# Reading a nanobody interface swap by swap

The target is a flavodoxin-like domain-containing protein.

Target sequence: MNISVIYYSKLGHSKKIAQAIADELGVKAQDIRDNPEIKDIESLYVVSGIYGGKSAPDMLEFLKTLDGQQIKQAYLLTSSGGKTTRAAELRAVLTKLGIPVAEEEFTCQGAIFLFGMGHPNKADIQNAIQFVQSVSQ

Starting nanobody, numbered sequentially along the chain: DVQLVESGGGVVQPGGSLRLSCVASGYTSSSYGNGWYRQAPGKEREKVAHISRTGFTLYADSAKGRFTISRDESKNTVYLQMNSLRPEDTAAYYCRAADGQLPEEYWGQGTLVTVSS

This is the structural model for those sequences.
Amino acid sequence: MNISVIYYSKLGHSKKIAQAIADELGVKAQDIRDNPEIKDIESLYVVSGIYGGKSAPDMLEFLKTLDGQQIKQAYLLTSSGGKTTRAAELRAVLTKLGIPVAEEEFTCQGAIFLFGMGHPNKADIQNAIQFVQSVSQ
Amino acid sequence: DVQLVESGGGVVQPGGSLRLSCVASGYTSSSYGNGWYRQAPGKEREKVAHISRTGFTLYADSAKGRFTISRDESKNTVYLQMNSLRPEDTAAYYCRAADGQLPEEYWGQGTLVTVSS
Repeated sequence: MNISVIYYSKLGHSKKIAQAIADELGVKAQDIRDNPEIKDIESLYVVSGIYGGKSAPDMLEFLKTLDGQQIKQAYLLTSSGGKTTRAAELRAVLTKLGIPVAEEEFTCQGAIFLFGMGHPNKADIQNAIQFVQSVSQ
Repeated sequence: DVQLVESGGGVVQPGGSLRLSCVASGYTSSSYGNGWYRQAPGKEREKVAHISRTGFTLYADSAKGRFTISRDESKNTVYLQMNSLRPEDTAAYYCRAADGQLPEEYWGQGTLVTVSS
């Protein structure tokens, strides 16, 4: 049960999601800007924002540094402004590394400037926890 | 401060059972997430079981189907029921409490489990 939760967060929204699911999984959420070591991981949870339909460049660059043989499975959790979008760029990077990525993704609305204030709300957090509970059995 | 005290270790035959207890004190509010870890001589400490504040559980592959983690909040106690014990389960067992949003984590001093014929 070697689990890692990594996140990149501009406005703190992905950080809140990452901390909640990490607590549920019994680990600490790790900010990619701290250059965490990702080694011998059974399950990697990647929490990041989608901006203008694009994944955060910092998260994409961090994922490219991973050793795909050290990671057995990955899960994607994203927040996007205005509407829900899939994390296709993050999935593509992980897939190129040979890391299996779960078909189901968690997405929720994130704040953009003054719109979406109050996200992630309590329901978003609960839904992220339920997603993690369902996929980590 | 949170203090954790383990008990229930001992010597058992292969195939036997033991129930470990971890009594917590010093709580100021709700339950922590809890885990059981073990360390055999010459090996690194490994996580065996986890129970979250919501009651969600996770197990190491070596423990699945044989070990059960549970919590009795009225007694501030976390249990590890260990069934079908094998010699490779011989280790010192440690209870851990942590809040995933805080830097602090707490450990007990350990209880020894020996599985031998």

Structures and binding changes alike come from a computational model that assesses predicted interfaces, not from measurement.

## 1. p.His50Gly

The swap p.His50Gly, in the binder's CDR2, ranks far worse than the starting design, which remains the running best. The histidine hydrogen-bonds to the backbone of target Glu24 and Gly26 and rests against Leu25 and Gly26. Glycine has no side chain to do either job, and the variant cannot be placed reliably on the target. The ring probably helps anchor the binder, though glycine's flexibility may also matter.

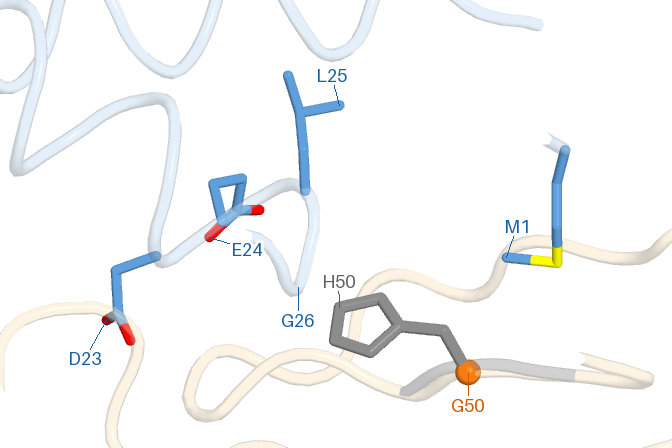
The p.His50Gly variant laid onto the earlier pose, with the old side chain gray, the new residue orange, and target Met1 and Asp23 to Gly26 blue. Only one of the repeated predictions is pictured each time, with dashes for its possible hydrogen bonds; the text follows the consensus of the predictions, so the two can differ.

## 2. p.Pro103Glu

With p.Pro103Glu in CDR3, the design ranks better and becomes the running best. The proline only grazes target Lys28, and the glutamate has no lasting contact. Nearby, however, binder Gln101 gains hydrogen bonds to target Gln19 and Asp23. Binder His50 lets go of target Gly26, while binder Asp61 is no longer near the like-charged target Glu42. Proline restricts the backbone, so removing it may let the loop settle more comfortably.

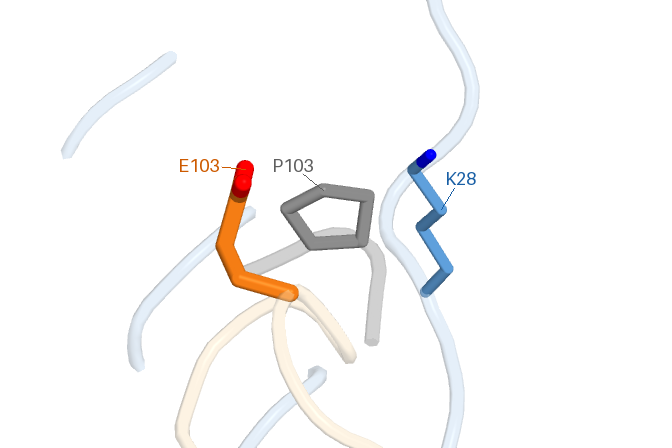
The p.Pro103Glu swap, shown with target Lys28.

## 3. p.Ala98Leu + p.Gln101Leu

The CDR3 pair p.Ala98Leu + p.Gln101Leu ranks better than design 2, and both swaps are carried forward. Where the alanine has no stable contact, Leu98 reaches target Gly26, Val27 and Lys28. Leu101 gives up the glutamine's hydrogen bonds but lies against target Gln19 and Asp23.

Elsewhere, binder His50 regains target Gly26, binder Asp61 is again near target Glu42, and binder Leu102 stops touching target Lys28. Even polar residues offer carbon surfaces for leucine to cover, so added packing is a plausible explanation, although neither swap can be credited alone.

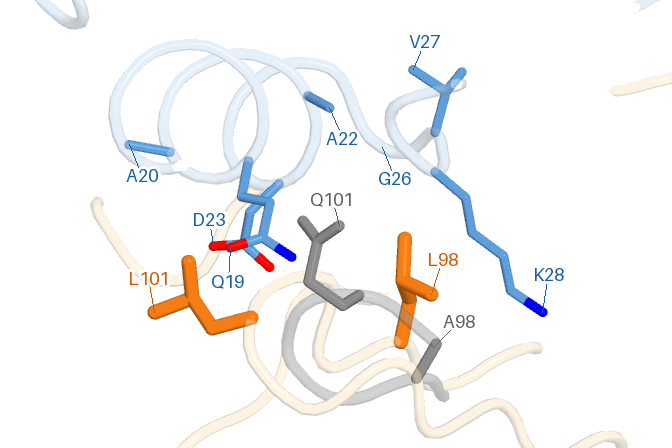
The p.Ala98Leu + p.Gln101Leu swaps, with target residues including Gln19, Asp23, Gly26, Val27 and Lys28.

## 4. p.Leu102Thr

Adding p.Leu102Thr in CDR3 gives a design that ranks better than design 3 and takes over as the running best. Neither leucine nor threonine holds a steady contact here, but the neighbouring binder Glu103 now leans on target Lys28. A smaller, more polar side chain may suit a position outside the interface and adjust how the loop presents its neighbours.

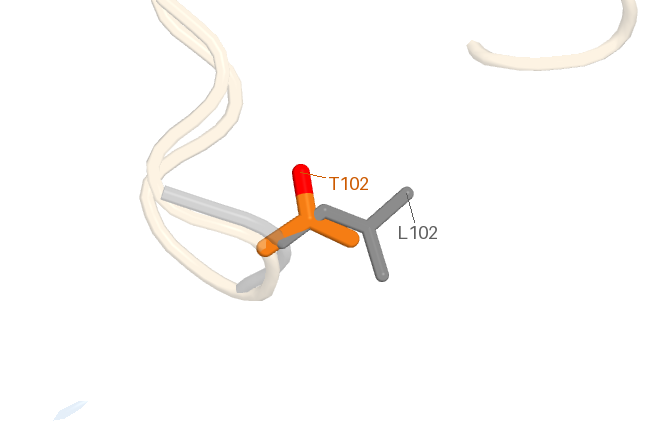
The p.Leu102Thr swap, with no target residue near enough to draw.

## 5. p.Arg53Lys + p.Gly100His

Together, p.Arg53Lys + p.Gly100His, in CDR2 and CDR3, rank far worse than design 4 and are dropped. Lysine keeps the positive charge but not the arginine's salt bridge to target Asp23. Histidine presses against that same aspartate, and the glycine's backbone hydrogen bond to it disappears. Binder Leu98 also loses target Gly26 and Val27, and binder Phe56 loses target Ser136. A disturbed fit around Asp23 seems likely, and either swap or both could be responsible.

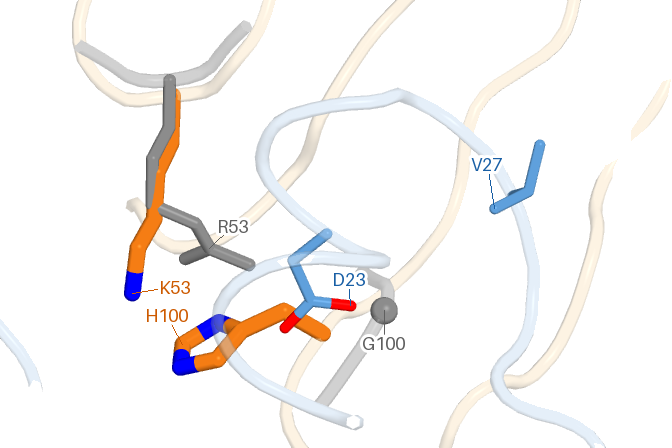
The p.Arg53Lys + p.Gly100His swaps, with target Asp23 and Val27.

## 6. p.Asn34Thr

In CDR1, p.Asn34Thr leaves the ranking about the same, so design 4 stays the running best. Neither residue makes a consistent contact with the target. Binder Arg96 loses a hydrogen bond to the backbone of target Gly26 and comes near the similarly positive target Lys28, apparently at little overall cost.

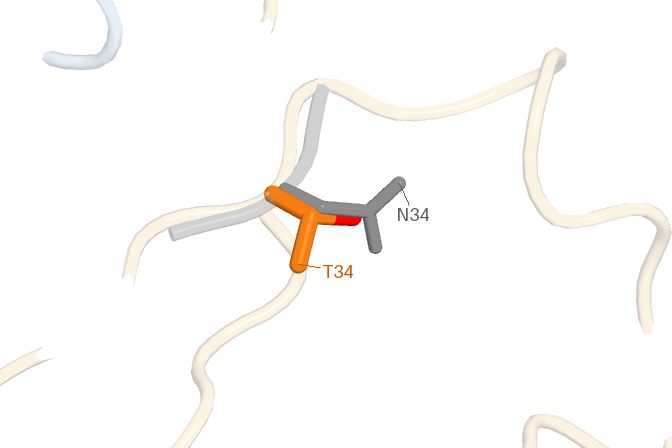
The p.Asn34Thr swap, with no target residue within drawing range.

## 7. p.Thr54Asp + p.Leu58Gln

The design carrying p.Thr54Asp + p.Leu58Gln, both in CDR2, ranks far worse than the running best. Thr54 touches and hydrogen-bonds to target Glu24. Aspartate bonds to target Gln133 instead and puts a negative charge beside that glutamate. Leu58 nestles against the hydrophobic target Met1 and Leu25, which the polar glutamine only brushes.

Binder Lys47 also loses its bond to target Gly26, and binder Leu98 slips off target Val27 and Lys28. Charge repulsion and lost hydrophobic packing are both reasonable causes, but this design cannot separate them.

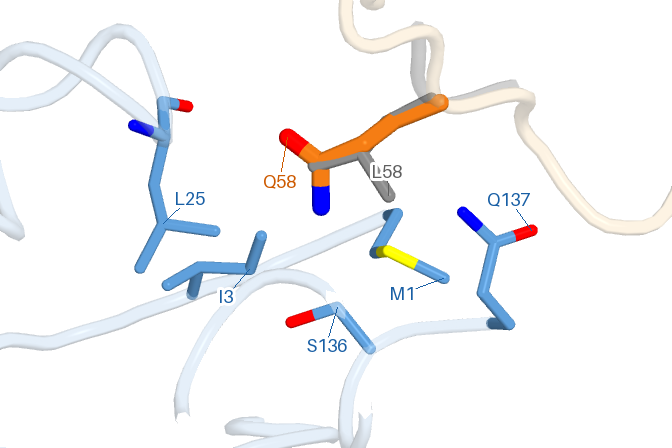
The p.Leu58Gln swap, with target Met1, Ile3, Leu25, Ser136 and Gln137.

## 8. p.Glu103Tyr

The CDR3 swap p.Glu103Tyr ranks far worse than the running best. Both side chains lie against target Lys28, so the local contact does not explain the result. The losses are farther away: binder Lys47's hydrogen bond to target Gly26, and the packing of binder Thr54 and Phe56 against target Glu24 and Ser136, respectively. The bulky ring may nudge the whole binder out of position.

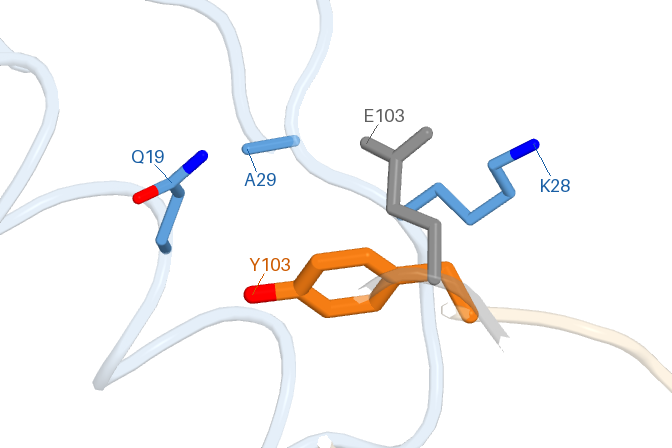
The p.Glu103Tyr swap, with target Gln19, Lys28 and Ala29.

## 9. p.Ser52Glu + p.Glu105Lys

With p.Ser52Glu + p.Glu105Lys, in CDR2 and CDR3, the design ranks far worse than the running best. Before the swaps, the small Ser52 touches and hydrogen-bonds to target Glu24, while Glu105 lies against target Lys28 in a salt bridge. Afterwards, no dependable pose emerges. In the old arrangement each new residue would face a charge of its own sign, which suggests repulsion without showing which swap matters more.

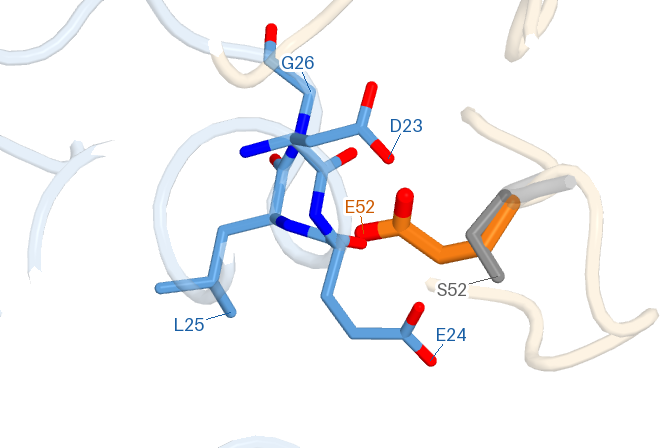
The p.Ser52Glu swap, with the variant laid onto the earlier pose beside target Asp23 to Gly26.

## 10. p.Asp99Asn

The CDR3 swap p.Asp99Asn ranks about level with the running best and is not kept. The aspartate sits near the negative target Asp23, whereas neutral asparagine just skims it. Binder Leu58 meanwhile loses its packing against target Leu25. Either the repulsion is mild, or relieving it is offset by that loss.

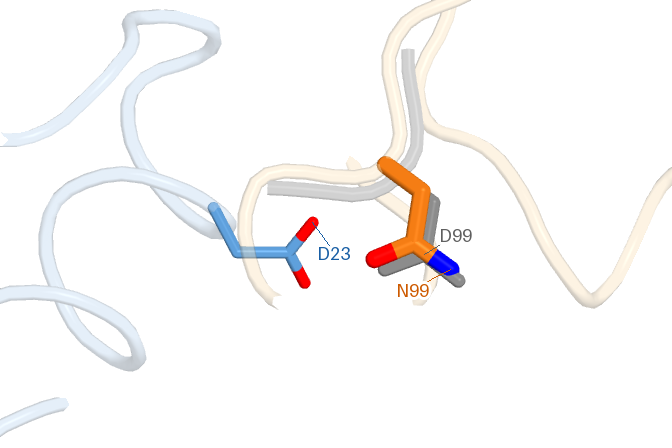
The p.Asp99Asn swap beside target Asp23.

## 11. p.Leu58Tyr + p.Asp99Lys

Combining p.Leu58Tyr + p.Asp99Lys, in CDR2 and CDR3, produces a design that ranks far worse than the running best. The binder shifts on the target. Tyr58 meets target Asn35 and Phe62 rather than Met1 and Leu25, and Lys99 makes a backbone hydrogen bond to target Lys64 rather than pairing with Asp23. Binder Thr54 and Phe56 no longer pack against target Glu24. Tyrosine may be too large for the leucine's site, though the charge reversal could also drive the move.

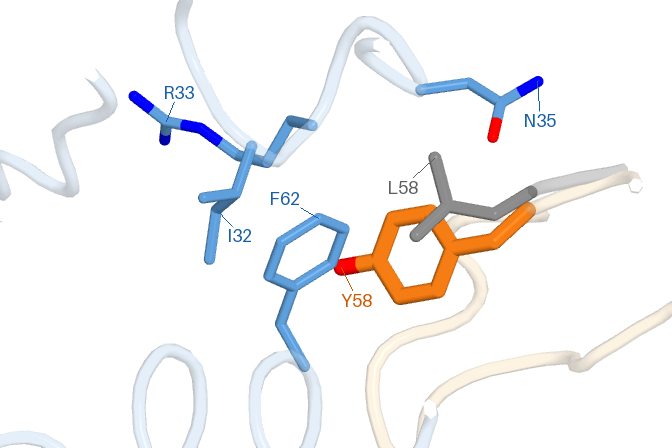
The p.Leu58Tyr swap, with the old binder laid onto the new pose near target Ile32, Arg33, Asn35 and Phe62.

## 12. p.Gly100Asp

On its own, p.Gly100Asp in CDR3 ranks far worse than the running best. The backbone hydrogen bond to target Asp23 gives way to a negative side chain pressed against that acid. Binder Leu98 loses target Gly26 and Val27, just as in design 5, which has histidine here. Repulsion probably contributes, but the shared pattern suggests that this position has little room for a side chain.

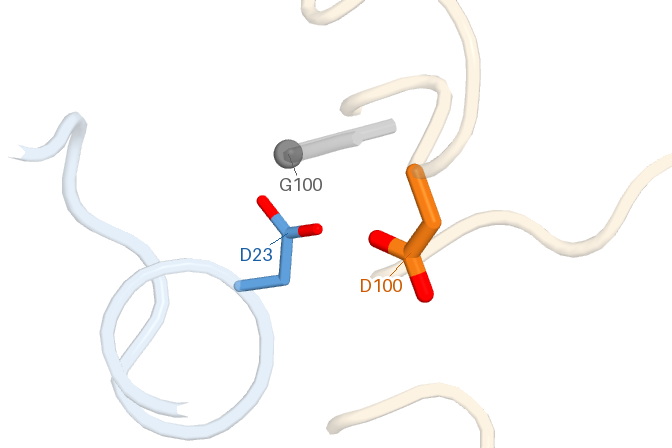
The p.Gly100Asp swap and target Asp23, with the old binder laid onto the new pose.

## 13. p.Arg53Leu

Against the running best, p.Arg53Leu in CDR2 ranks far worse. Leucine cannot form the salt bridge to target Asp23 and finds no other stable partner. Binder Phe56 loses target Ser136 and binder Leu98 loses target Gly26, and a new hydrogen bond from binder Glu103 to target Gln19 does not compensate. Since lysine also misses the bridge in design 5, arginine's reach and broad guanidinium group may matter along with its charge.

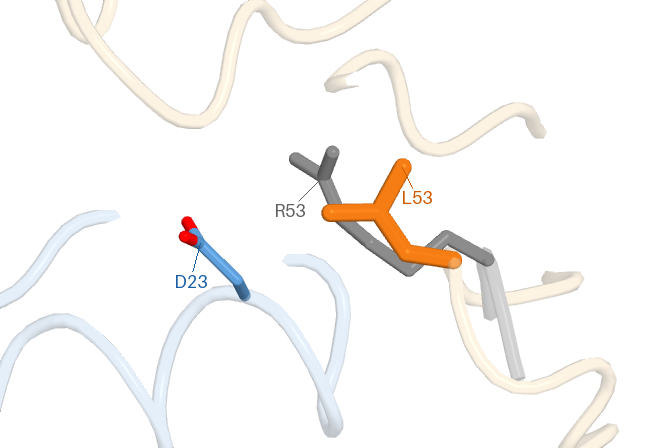
The p.Arg53Leu swap, shown with target Asp23.

## 14. p.Ser29Val

The ranking is essentially unchanged by p.Ser29Val in CDR1, and the running best stands. Neither serine nor valine engages the target steadily, and no contacts change elsewhere, as expected for a position away from the interface.

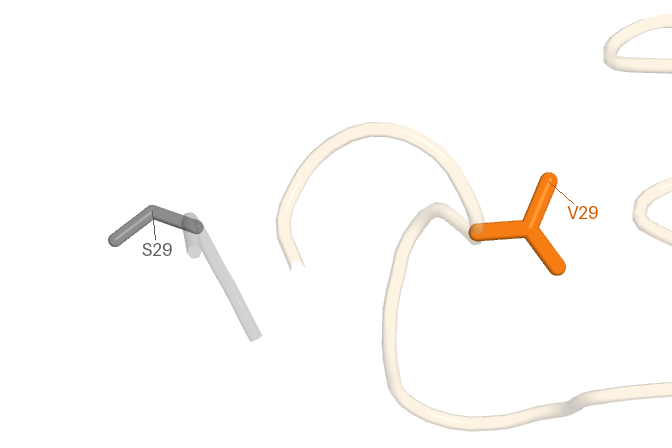
The p.Ser29Val swap, with the old binder laid onto the new pose and no target residue close enough to show.

## 15. p.Thr57Arg

With p.Thr57Arg in CDR2, the design ranks about the same as the running best, and the swap is not kept. Thr57 makes a backbone hydrogen bond to Gln137, the target's last residue, while arginine has no persistent contact. That bond appears dispensable, perhaps because chain ends tend to be mobile.

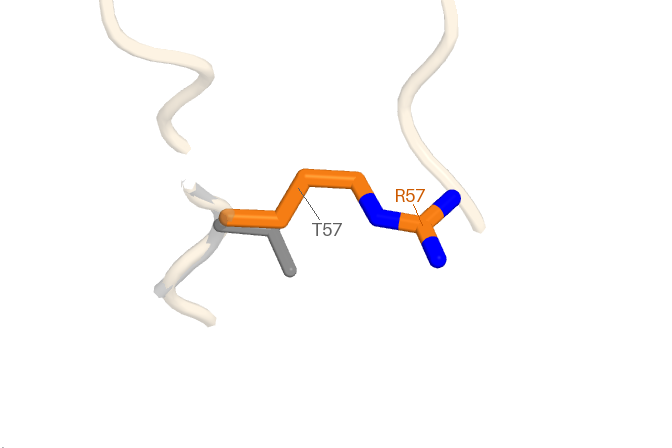
The p.Thr57Arg swap, with no target residue near enough to appear.

## What this target wants from a binder

The overall best is design 4, carrying p.Ala98Leu + p.Gln101Leu + p.Leu102Thr + p.Pro103Glu. It ranks far better than the start, and its interface is predicted with confidence.

Final sequence: DVQLVESGGGVVQPGGSLRLSCVASGYTSSSYGNGWYRQAPGKEREKVAHISRTGFTLYADSAKGRFTISRDESKNTVYLQMNSLRPEDTAAYYCRALDGLTEEEYWGQGTLVTVSS

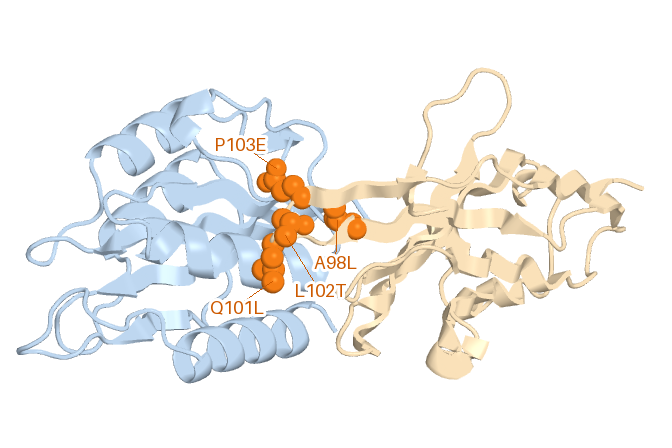
The final complex, with the target pale blue, the binder pale orange, and side chains that differ from the start as orange spheres.

The predictions favor a binder that grips the target from Asp23 to Lys28, where a helix runs into a loop. In CDR2, they favor histidine at 50 to bond with the target backbone and arginine at 53 to pair with target Asp23. Small hydroxyl side chains at 52 and 54 appear to suit target Glu24, as does leucine at 58 for target Met1 and Leu25, though that evidence comes from paired swaps. Binder Lys47 and Phe56 add contacts but are untested.

In CDR3, the predictions favor the leucine pair at 98 and 101 for packing, glycine at 100 beside target Asp23, and threonine over leucine at 102. Glutamate is preferred to proline or tyrosine at 103, and binder Glu105 supplies a salt bridge to target Lys28.

They argue against stripping away binder His50 or Arg53 and against adding bulk at 100. Less certainly, they disfavor acids facing target Glu24, a positive charge at 105, and polar or larger residues at 58. The single swaps tried at binder positions 29, 34, 57 and 99 make little difference to predicted binding.